The target was a Nocardia antitoxin Xre/MbcA/ParS-like toxin-binding domain-containing protein: MKAFEYISASHGFQESLSIQPNREALWAKAFGVDSLDGMFDMTPVEKAIPLFDAAIRKFNSDPEELRPFLAADDPIGLRGNRGALVKLRKHMDLLGGTISGAVDEA

The starting antibody Fv, numbered sequentially along each chain, was: VH: EVQLVQSGAEVKKPGSSVKVSCKASGYIFIFSNISWVRQAPGQGLEWMGEISILFDVPYYAQKFQGRVTITADESTSTAYMELSSLRSEDTAVYYCARRLGRRGRSYYWGQGTLVTVSS VL: NFMLTQPHSVSESPGKTVTISCTRSSGSINSKLLQWYQQRPGSAPTTVIYRGSNRASGVPDRFSGSIDSSSNSASLTISGLKTEDEADYYCQSLDVDIYITVFGGGTKLTVL

Co-folded model of the target and the binder:
Amino acid sequence: MKAFEYISASHGFQESLSIQPNREALWAKAFGVDSLDGMFDMTPVEKAIPLFDAAIRKFNSDPEELRPFLAADDPIGLRGNRGALVKLRKHMDLLGGTISGAVDEA
Amino acid sequence: EVQLVQSGAEVKKPGSSVKVSCKASGYIFIFSNISWVRQAPGQGLEWMGEISILFDVPYYAQKFQGRVTITADESTSTAYMELSSLRSEDTAVYYCARRLGRRGRSYYWGQGTLVTVSS
Amino acid sequence: NFMLTQPHSVSESPGKTVTISCTRSSGSINSKLLQWYQQRPGSAPTTVIYRGSNRASGVPDRFSGSIDSSSNSASLTISGLKTEDEADYYCQSLDVDIYITVFGGGTKLTVL
Repeated sequence: MKAFEYISASHGFQESLSIQPNREALWAKAFGVDSLDGMFDMTPVEKAIPLFDAAIRKFNSDPEELRPFLAADDPIGLRGNRGALVKLRKHMDLLGGTISGAVDEA
Repeated sequence: EVQLVQSGAEVKKPGSSVKVSCKASGYIFIFSNISWVRQAPGQGLEWMGEISILFDVPYYAQKFQGRVTITADESTSTAYMELSSLRSEDTAVYYCARRLGRRGRSYYWGQGTLVTVSS
Repeated sequence: NFMLTQPHSVSESPGKTVTISCTRSSGSINSKLLQWYQQRPGSAPTTVIYRGSNRASGVPDRFSGSIDSSSNSASLTISGLKTEDEADYYCQSLDVDIYITVFGGGTKLTVL
């Protein structure tokens, strides 16, 4: 399982967001990378947000490019995965700070 | 500081339902999963299921599939576990726990909620 | 699914060493997904060891964890046993592919 590590500027929260193995391929494709591993390294939120925004747009502009990477048993589909990215982007924008990863959680 | 504060003890009759709440504070609620674990008197820990808050996806142990519903409310930072069709063997302490990714998927535990099912 | 099997109870005298085993029934035991919890009467469990051998914050270094791949088991070892170590101990693992969490049956440690 992979995780993104987030440290907020506001309140200094230190969080680890786990990504299920069956979602790794979909999110990597949305971000336009071969793997989520090491996409970010203490990256300021303001530099990460454009990458999140591009991934989010791809769900609307190129859903058929993404669909082969959606796990058959994913209960939330492409729309639910886009929604998760939107939530992350919103929290990071509000709280600032840095993001790292993905890293191997276990 | 992280806190998981659960609702108070309940006494229920067989055939009814119980809904236990777990209010989280001190961290960003959507960034962790919340698990539910119960312990009958004198017995061991029994995992019931968990919810991914970010994805709003619950996962259930096979034993509880069909009787348990795990939900979360992001606006109040509160998770819920509802167990239906209660029997006397459902008498237990019910814990919520936050899964700590940085610590190899270990748990941070709430204080527990005693649910007593008696005729 | 797999089971984690622990002895029902163990006992030992103060100052001695005790080892609590945790054997996985099927599939290979994975140290990165193996935790140990301590539970005192009337309290919630607390983490003692995570990822097979790492002590949680505030846990004395007389507590240690290890993995034996050949017996497909984990061990929690407590040296210099103290009366406050008297508690129930649980191992726990996770199948990350299907999100099934498994607890061992628990071991009651008595310090005589």

All structures and binding effects were computed, so experiments might show otherwise.

Heavy-chain Phe31→Leu and Val57→Ser, placed in the starting design, shifted predicted binding very unfavorably. Phe31 in CDR-H1 had rested against target Tyr6, Glu15, Leu17 and Leu88, but the smaller leucine reached only Glu15 and Leu17, probably underfilling the site. Position 57 traded contact with target Pro75 for a hydrogen bond to Arg23. The starting design remained the incumbent, the best so far.

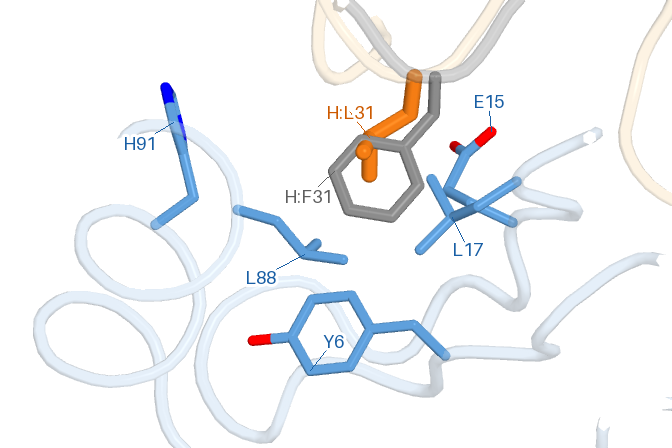
Heavy-chain Phe31→Leu is shown with the old side chain gray, the new one orange, and target residues including Tyr6, Leu17 and Leu88 blue. Throughout, dashed lines are the polar contacts of just the one model drawn; the text goes by what most predictions agree on, which may be fewer bonds.

With heavy-chain Tyr27→Lys and Ile28→Asn plus light-chain Leu33→Phe, binding was expected to fall far below the incumbent's. Ile28 in CDR-H1 had touched target Tyr6, Phe13, Glu15, His91 and Leu95. Asparagine kept only Phe13 and Glu15, suggesting that a polar amide suited this largely nonpolar patch poorly. Lys27 gained target His11, His91 and Leu95, while Phe33 lost target Ala106.

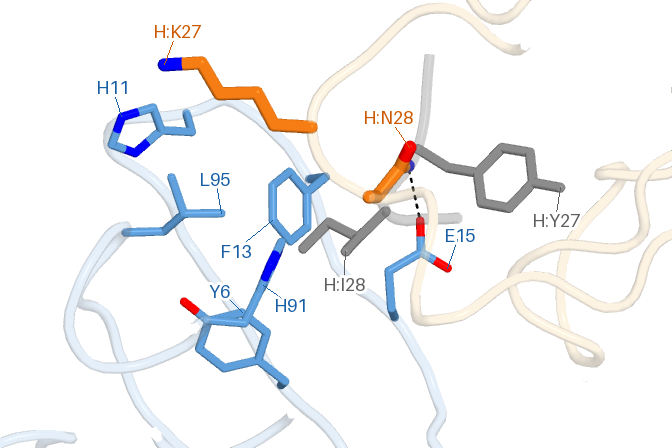
Heavy-chain Ile28→Asn and Tyr27→Lys appear beside target His11, Phe13, Glu15 and Leu95.

The heavy-chain Gly26→Glu, Phe55→Tyr and Tyr59→Gln form was predicted to grip the target less tightly. In CDR-H2, Tyr55 preserved the old ring's contacts with target Arg23, Trp27, Ile76 and Ala84 and added Gln20, but position 59 lost its hydrogen bond to Gln20. Heavy-chain Ile28 also parted from target Tyr6 and Glu15, so the cost may have arisen away from the new ring.

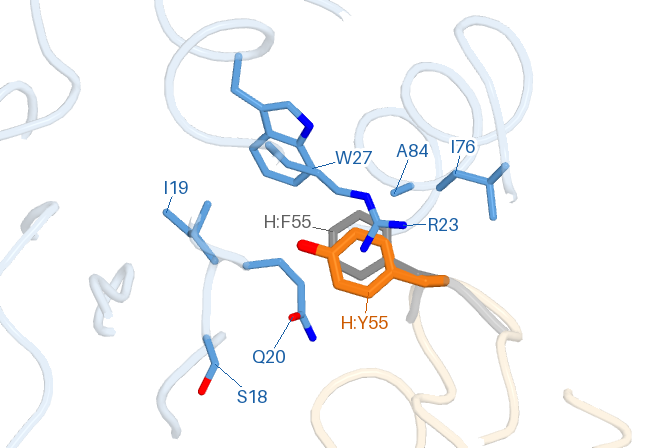
Heavy-chain Phe55→Tyr is drawn among target Gln20, Arg23, Trp27 and Ile76.

Placing heavy-chain Phe55→Arg and Tyr59→Phe with light-chain Val96→Ile in the incumbent made modelled binding much weaker. The variant could not be positioned reliably, leaving its contacts unknown. A charged arginine plausibly suited the surface around target Trp27 and Ile76 poorly, and Phe59 lacked a hydroxyl to offer target Gln20.

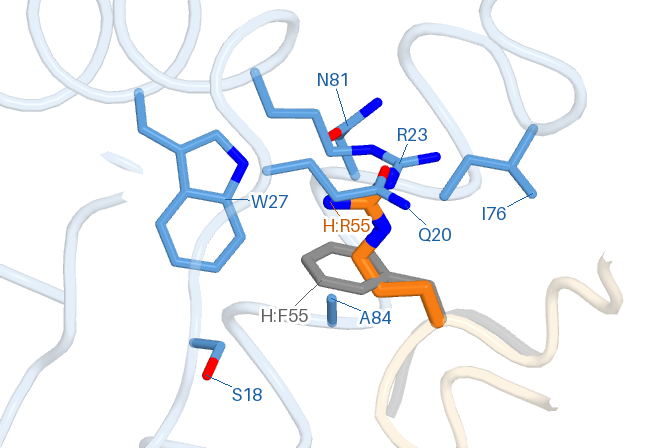
Heavy-chain Phe55→Arg is overlaid on the earlier design's pose, near target Arg23, Trp27 and Ile76.

Once heavy-chain Ile53→Val and Arg102→Tyr were combined with light-chain Asp97→Tyr, binding was expected to increase. Position 102 in CDR-H3 exchanged a salt bridge to target Glu5 for packing against Glu5 and Gln14. In CDR-L3, Tyr97 met target Pro21, whereas aspartate had lacked a stable partner. Position 53 still only grazed target Lys87, so the added aromatic packing seemed the likelier benefit. This variant became the incumbent.

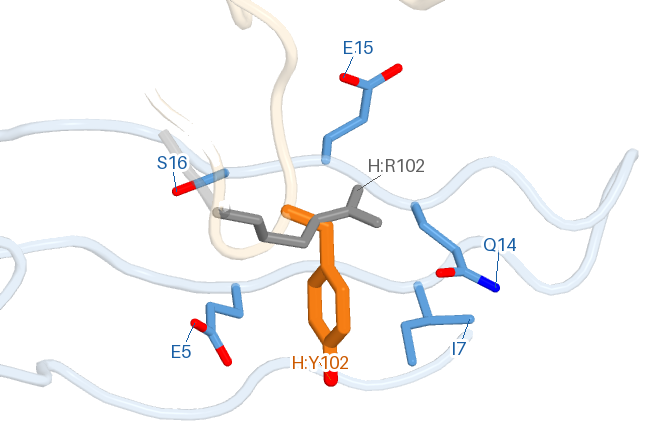
Heavy-chain Arg102→Tyr is shown with target Glu5 and Gln14.

The heavy-chain Ile28→Arg and Arg105→Tyr form had a far looser predicted grip. Arg28 retained only target Phe13 and Leu95, losing even the backbone hydrogen bond to Glu15, which again suggested a preference for a nonpolar side chain. Tyr105 in CDR-H3 lay against target Met1 and Glu105 but could not keep the salt bridge to Glu105.

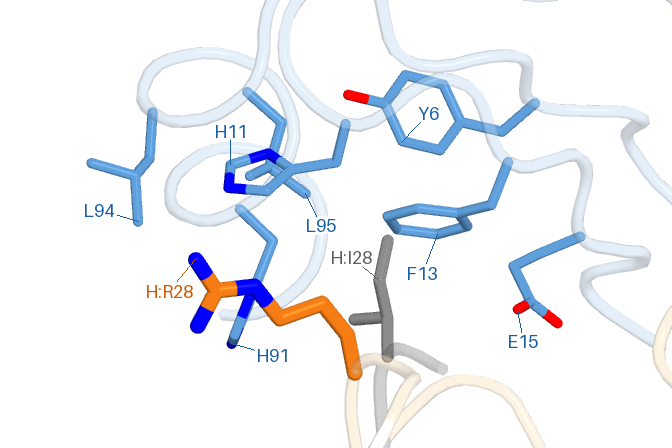
Heavy-chain Ile28→Arg appears with target Tyr6, Phe13, Glu15 and Leu95.

Heavy-chain Ile28→Leu and Gly101→Ser, introduced into the incumbent, left predicted binding about where it was. Leucine lost target His91 but kept the remaining packing and the backbone hydrogen bond to Glu15, consistent with its similar size and hydrophobicity. Position 101 gave up only a marginal touch on target Ser16. Neither swap was retained.

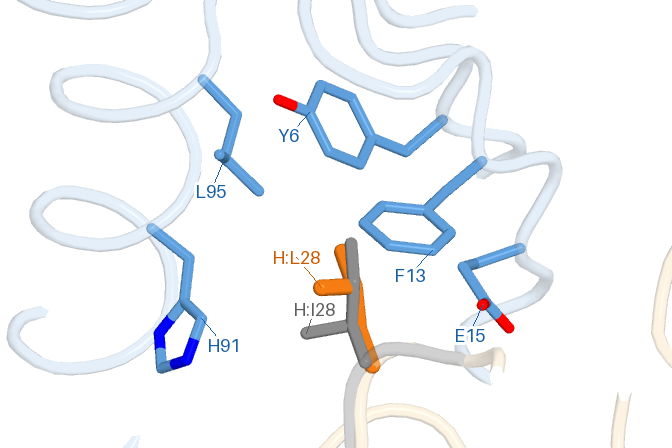
Heavy-chain Ile28→Leu is drawn against target Tyr6, Phe13, Glu15, His91 and Leu95.

For the heavy-chain Leu54→Phe and Arg103→Tyr variant, binding was expected to decrease sharply. Phe54 in CDR-H2 still met target Leu17, Ala84, Lys87 and Leu88, and Tyr103 gained target Met1 and Glu105. However, heavy-chain Ile28 lost target Tyr6 and His91, and heavy-chain Tyr102 lost target Glu5. The new rings may have been accommodated at the expense of other contacts.

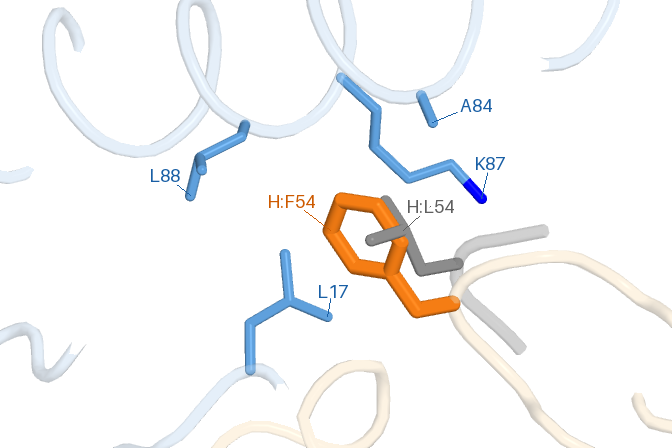
Heavy-chain Leu54→Phe is shown among target Leu17, Ala84, Lys87 and Leu88.

The heavy-chain Ile28→Asn and Phe55→Asp form was computed to hold the target far less tightly. No dependable arrangement of the complex emerged. Both swaps put polar groups where hydrophobic side chains had packed, probably undermining CDR-H1 and CDR-H2 together.

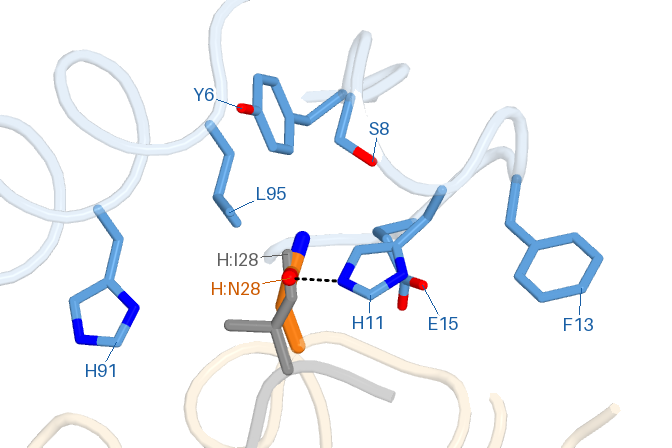
Heavy-chain Ile28→Asn appears near target Tyr6, Phe13 and Leu95.

Light-chain Lys32→Tyr and Tyr97→Gln shifted the incumbent's predicted binding unfavorably. Position 32 in CDR-L1 stayed against target Ala106, but Gln97 lost target Pro21, supporting a role for the ring there. Light-chain Arg51 and heavy-chain Leu54 also lost their hydrogen bonds to target Glu105 and Lys87, respectively.

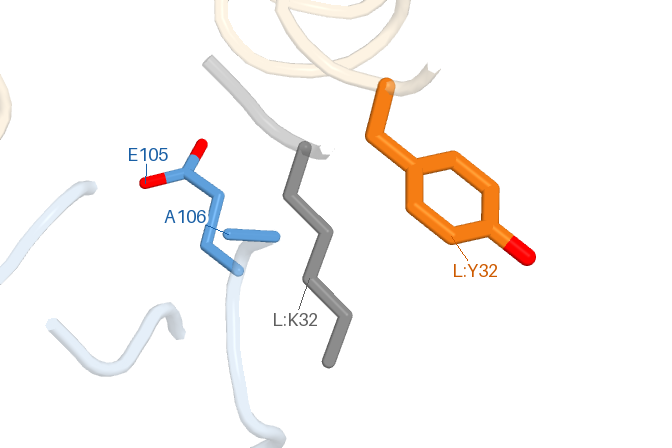
Light-chain Lys32→Tyr is drawn beside target Glu105 and Ala106.

With heavy-chain Asn33→Asp and Leu100→Ala, binding was expected to rise above the incumbent's. Neither position held a lasting contact before or after, so the effect was probably indirect, perhaps through the shape of CDR-H3. Heavy-chain Tyr102 gained packing on target Val103 and Glu105 and a backbone hydrogen bond to the latter, while heavy-chain Arg105 let go of that glutamate. Both swaps were carried forward.

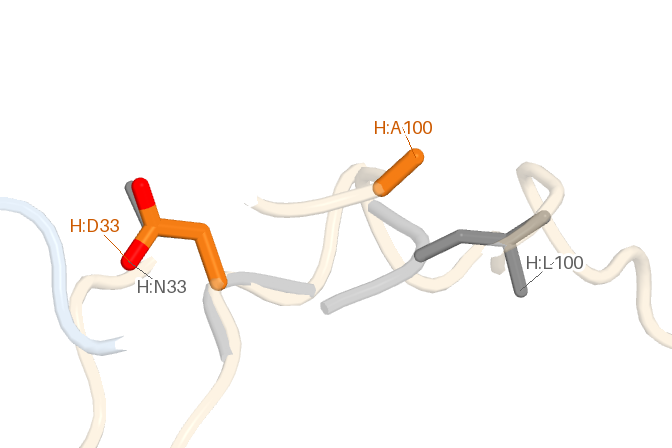
Heavy-chain Asn33→Asp and Leu100→Ala are shown with no target residue close enough to draw.

The form bearing heavy-chain Tyr107→Ala with light-chain Leu94→Phe and Ile100→Val was predicted to grip more tightly. Among these CDR-H3 and CDR-L3 positions, only 94 even brushed the target, at Met1, before and after. Heavy-chain Arg103 lost its packing on target Glu5. The contacts did not explain the gain, but the variant became the incumbent.

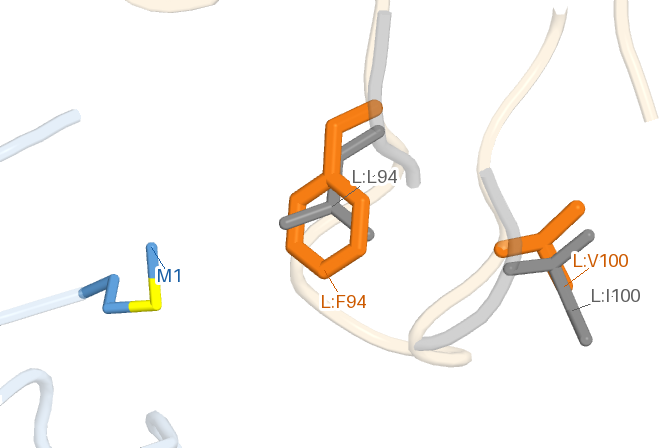
Light-chain Leu94→Phe and Ile100→Val appear with target Met1.

Heavy-chain Tyr27→Ala and Pro58→Ala, added to that incumbent, shifted modelled binding favorably. Position 27 in CDR-H1 still only skimmed target Phe13 and Glu15, and position 58 in CDR-H2 remained without a stable partner. Heavy-chain Arg103 regained target Glu5, while heavy-chain Ile28 lost target His91. The loops may have settled differently, though the cause was unclear. Both swaps were kept.

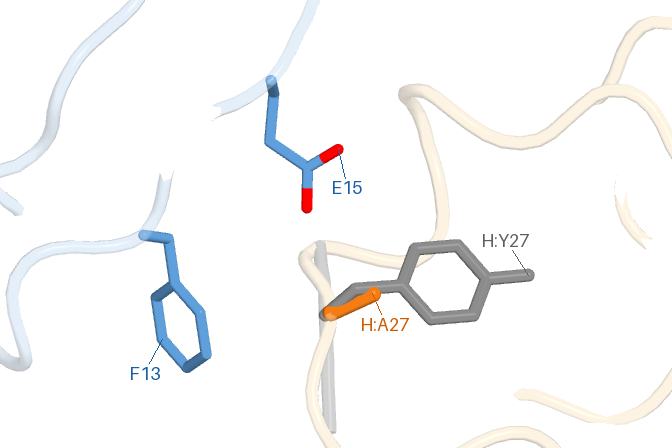
Heavy-chain Tyr27→Ala is drawn near target Phe13 and Glu15.

Once heavy-chain Ala27→Asp and Tyr102→Phe were introduced, binding was expected to drop steeply. Tyr102 had packed against target Ala3, Glu5, Val103 and Glu105, with a backbone hydrogen bond to Ser16; phenylalanine touched only Met1 and Glu105. Heavy-chain Ile28 also lost target Tyr6 and Glu15. The missing hydroxyl, repulsion between Asp27 and target Glu15, or both could have been responsible.

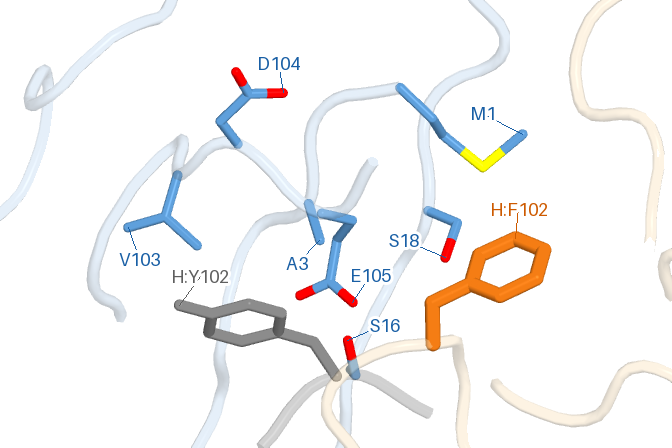
Heavy-chain Tyr102→Phe is shown with target Met1, Ala3, Ser16, Val103 and Glu105.

The form with heavy-chain Ala27→Ile and Phe31→Tyr plus light-chain Arg51→Trp had a much weaker predicted hold. Tyr31 lost target Leu17, perhaps because its hydroxyl fitted poorly, and heavy-chain Ile28 lost target Tyr6 and Leu95. In CDR-L2, tryptophan gave up arginine's hydrogen bond to the backbone of target Glu105.

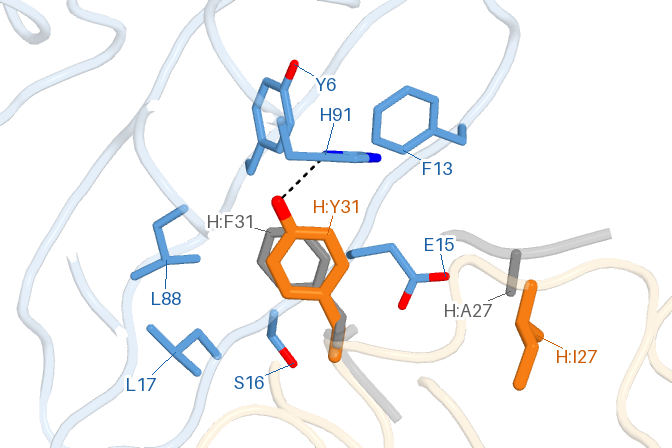
Heavy-chain Phe31→Tyr and Ala27→Ile appear among target Tyr6, Glu15, Leu17 and Leu88.

Placing heavy-chain Phe31→Arg and Arg105→Asp with light-chain Phe94→Val in the incumbent shifted predicted binding very unfavorably. The binding geometry was too uncertain to assign contacts. Arg31 presumably brought charge into a largely hydrophobic site, while Asp105 reversed the charge of a residue that by then paired with target Glu15.

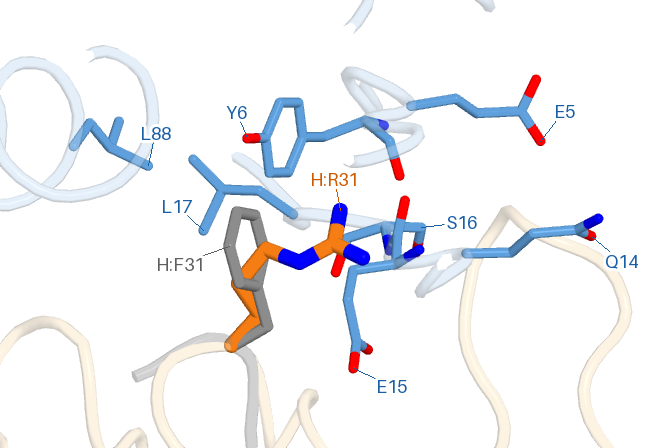
Heavy-chain Phe31→Arg is overlaid on the earlier design's pose, beside target Tyr6, Glu15, Leu17 and Leu88.

For the heavy-chain Arg99→Leu and Tyr102→Trp variant, binding was expected to decrease greatly. Trp102 touched only target Met1, abandoning all of tyrosine's partners, possibly because the larger ring did not fit. Arg99 had merely grazed target Met1, although replacing it might have reshaped CDR-H3.

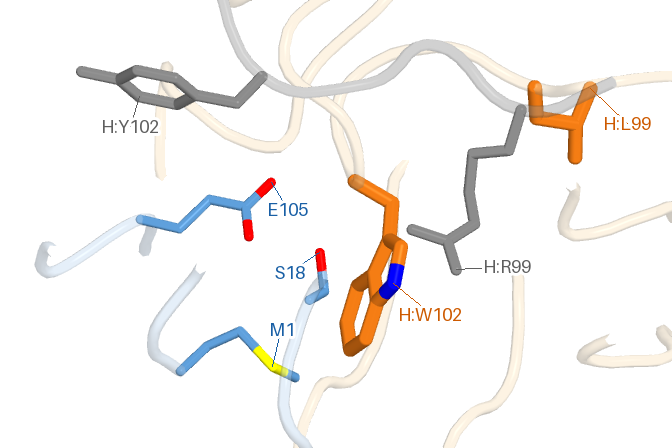
Heavy-chain Tyr102→Trp and Arg99→Leu are shown near target Met1, Ser18 and Glu105, with the old binder overlaid on the new pose.

The best design, predicted to bind far better than the start, carried heavy-chain Tyr27→Ala, Asn33→Asp, Ile53→Val, Pro58→Ala, Leu100→Ala, Arg102→Tyr and Tyr107→Ala, with light-chain Leu94→Phe, Asp97→Tyr and Ile100→Val. Its sequence was: VH: EVQLVQSGAEVKKPGSSVKVSCKASGAIFIFSDISWVRQAPGQGLEWMGEISVLFDVAYYAQKFQGRVTITADESTSTAYMELSSLRSEDTAVYYCARRAGYRGRSAYWGQGTLVTVSS VL: NFMLTQPHSVSESPGKTVTISCTRSSGSINSKLLQWYQQRPGSAPTTVIYRGSNRASGVPDRFSGSIDSSSNSASLTISGLKTEDEADYYCQSFDVYIYVTVFGGGTKLTVL

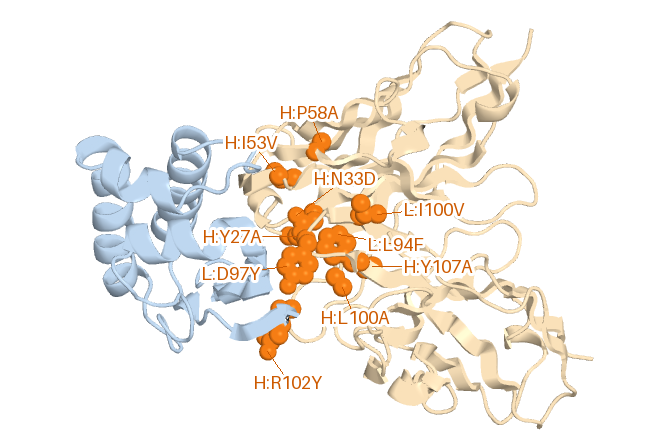
The final complex is shown with the target pale blue, the binder pale orange, and side chains that differ from the start as orange spheres.

Because no swap was tested alone, the preference at each position remained an inference. The predictions favored a hydrophobic core of heavy-chain contacts: isoleucine or leucine at 28 against target Tyr6, Phe13 and Leu95, phenylalanine at 31 and leucine at 54 against target Leu17 and Leu88, and phenylalanine at 55 against target Trp27 and Ile76. They also favored tyrosine at heavy-chain 102, across the target strands bearing Glu5 and Val103, and at light-chain 97, against target Pro21.

Around this core, the preferred design paired heavy-chain Arg98, Arg103 and Arg105 with target glutamates and kept hydrogen bonds from heavy-chain Tyr59 and light-chain Arg51. Alanine at heavy-chain positions with little direct contact accompanied several gains. The predictions disfavored variants with polar or charged side chains at heavy-chain 28, 31 or 55, a smaller residue at 31, a bulkier one at 54, or phenylalanine or tryptophan in place of tyrosine at 102.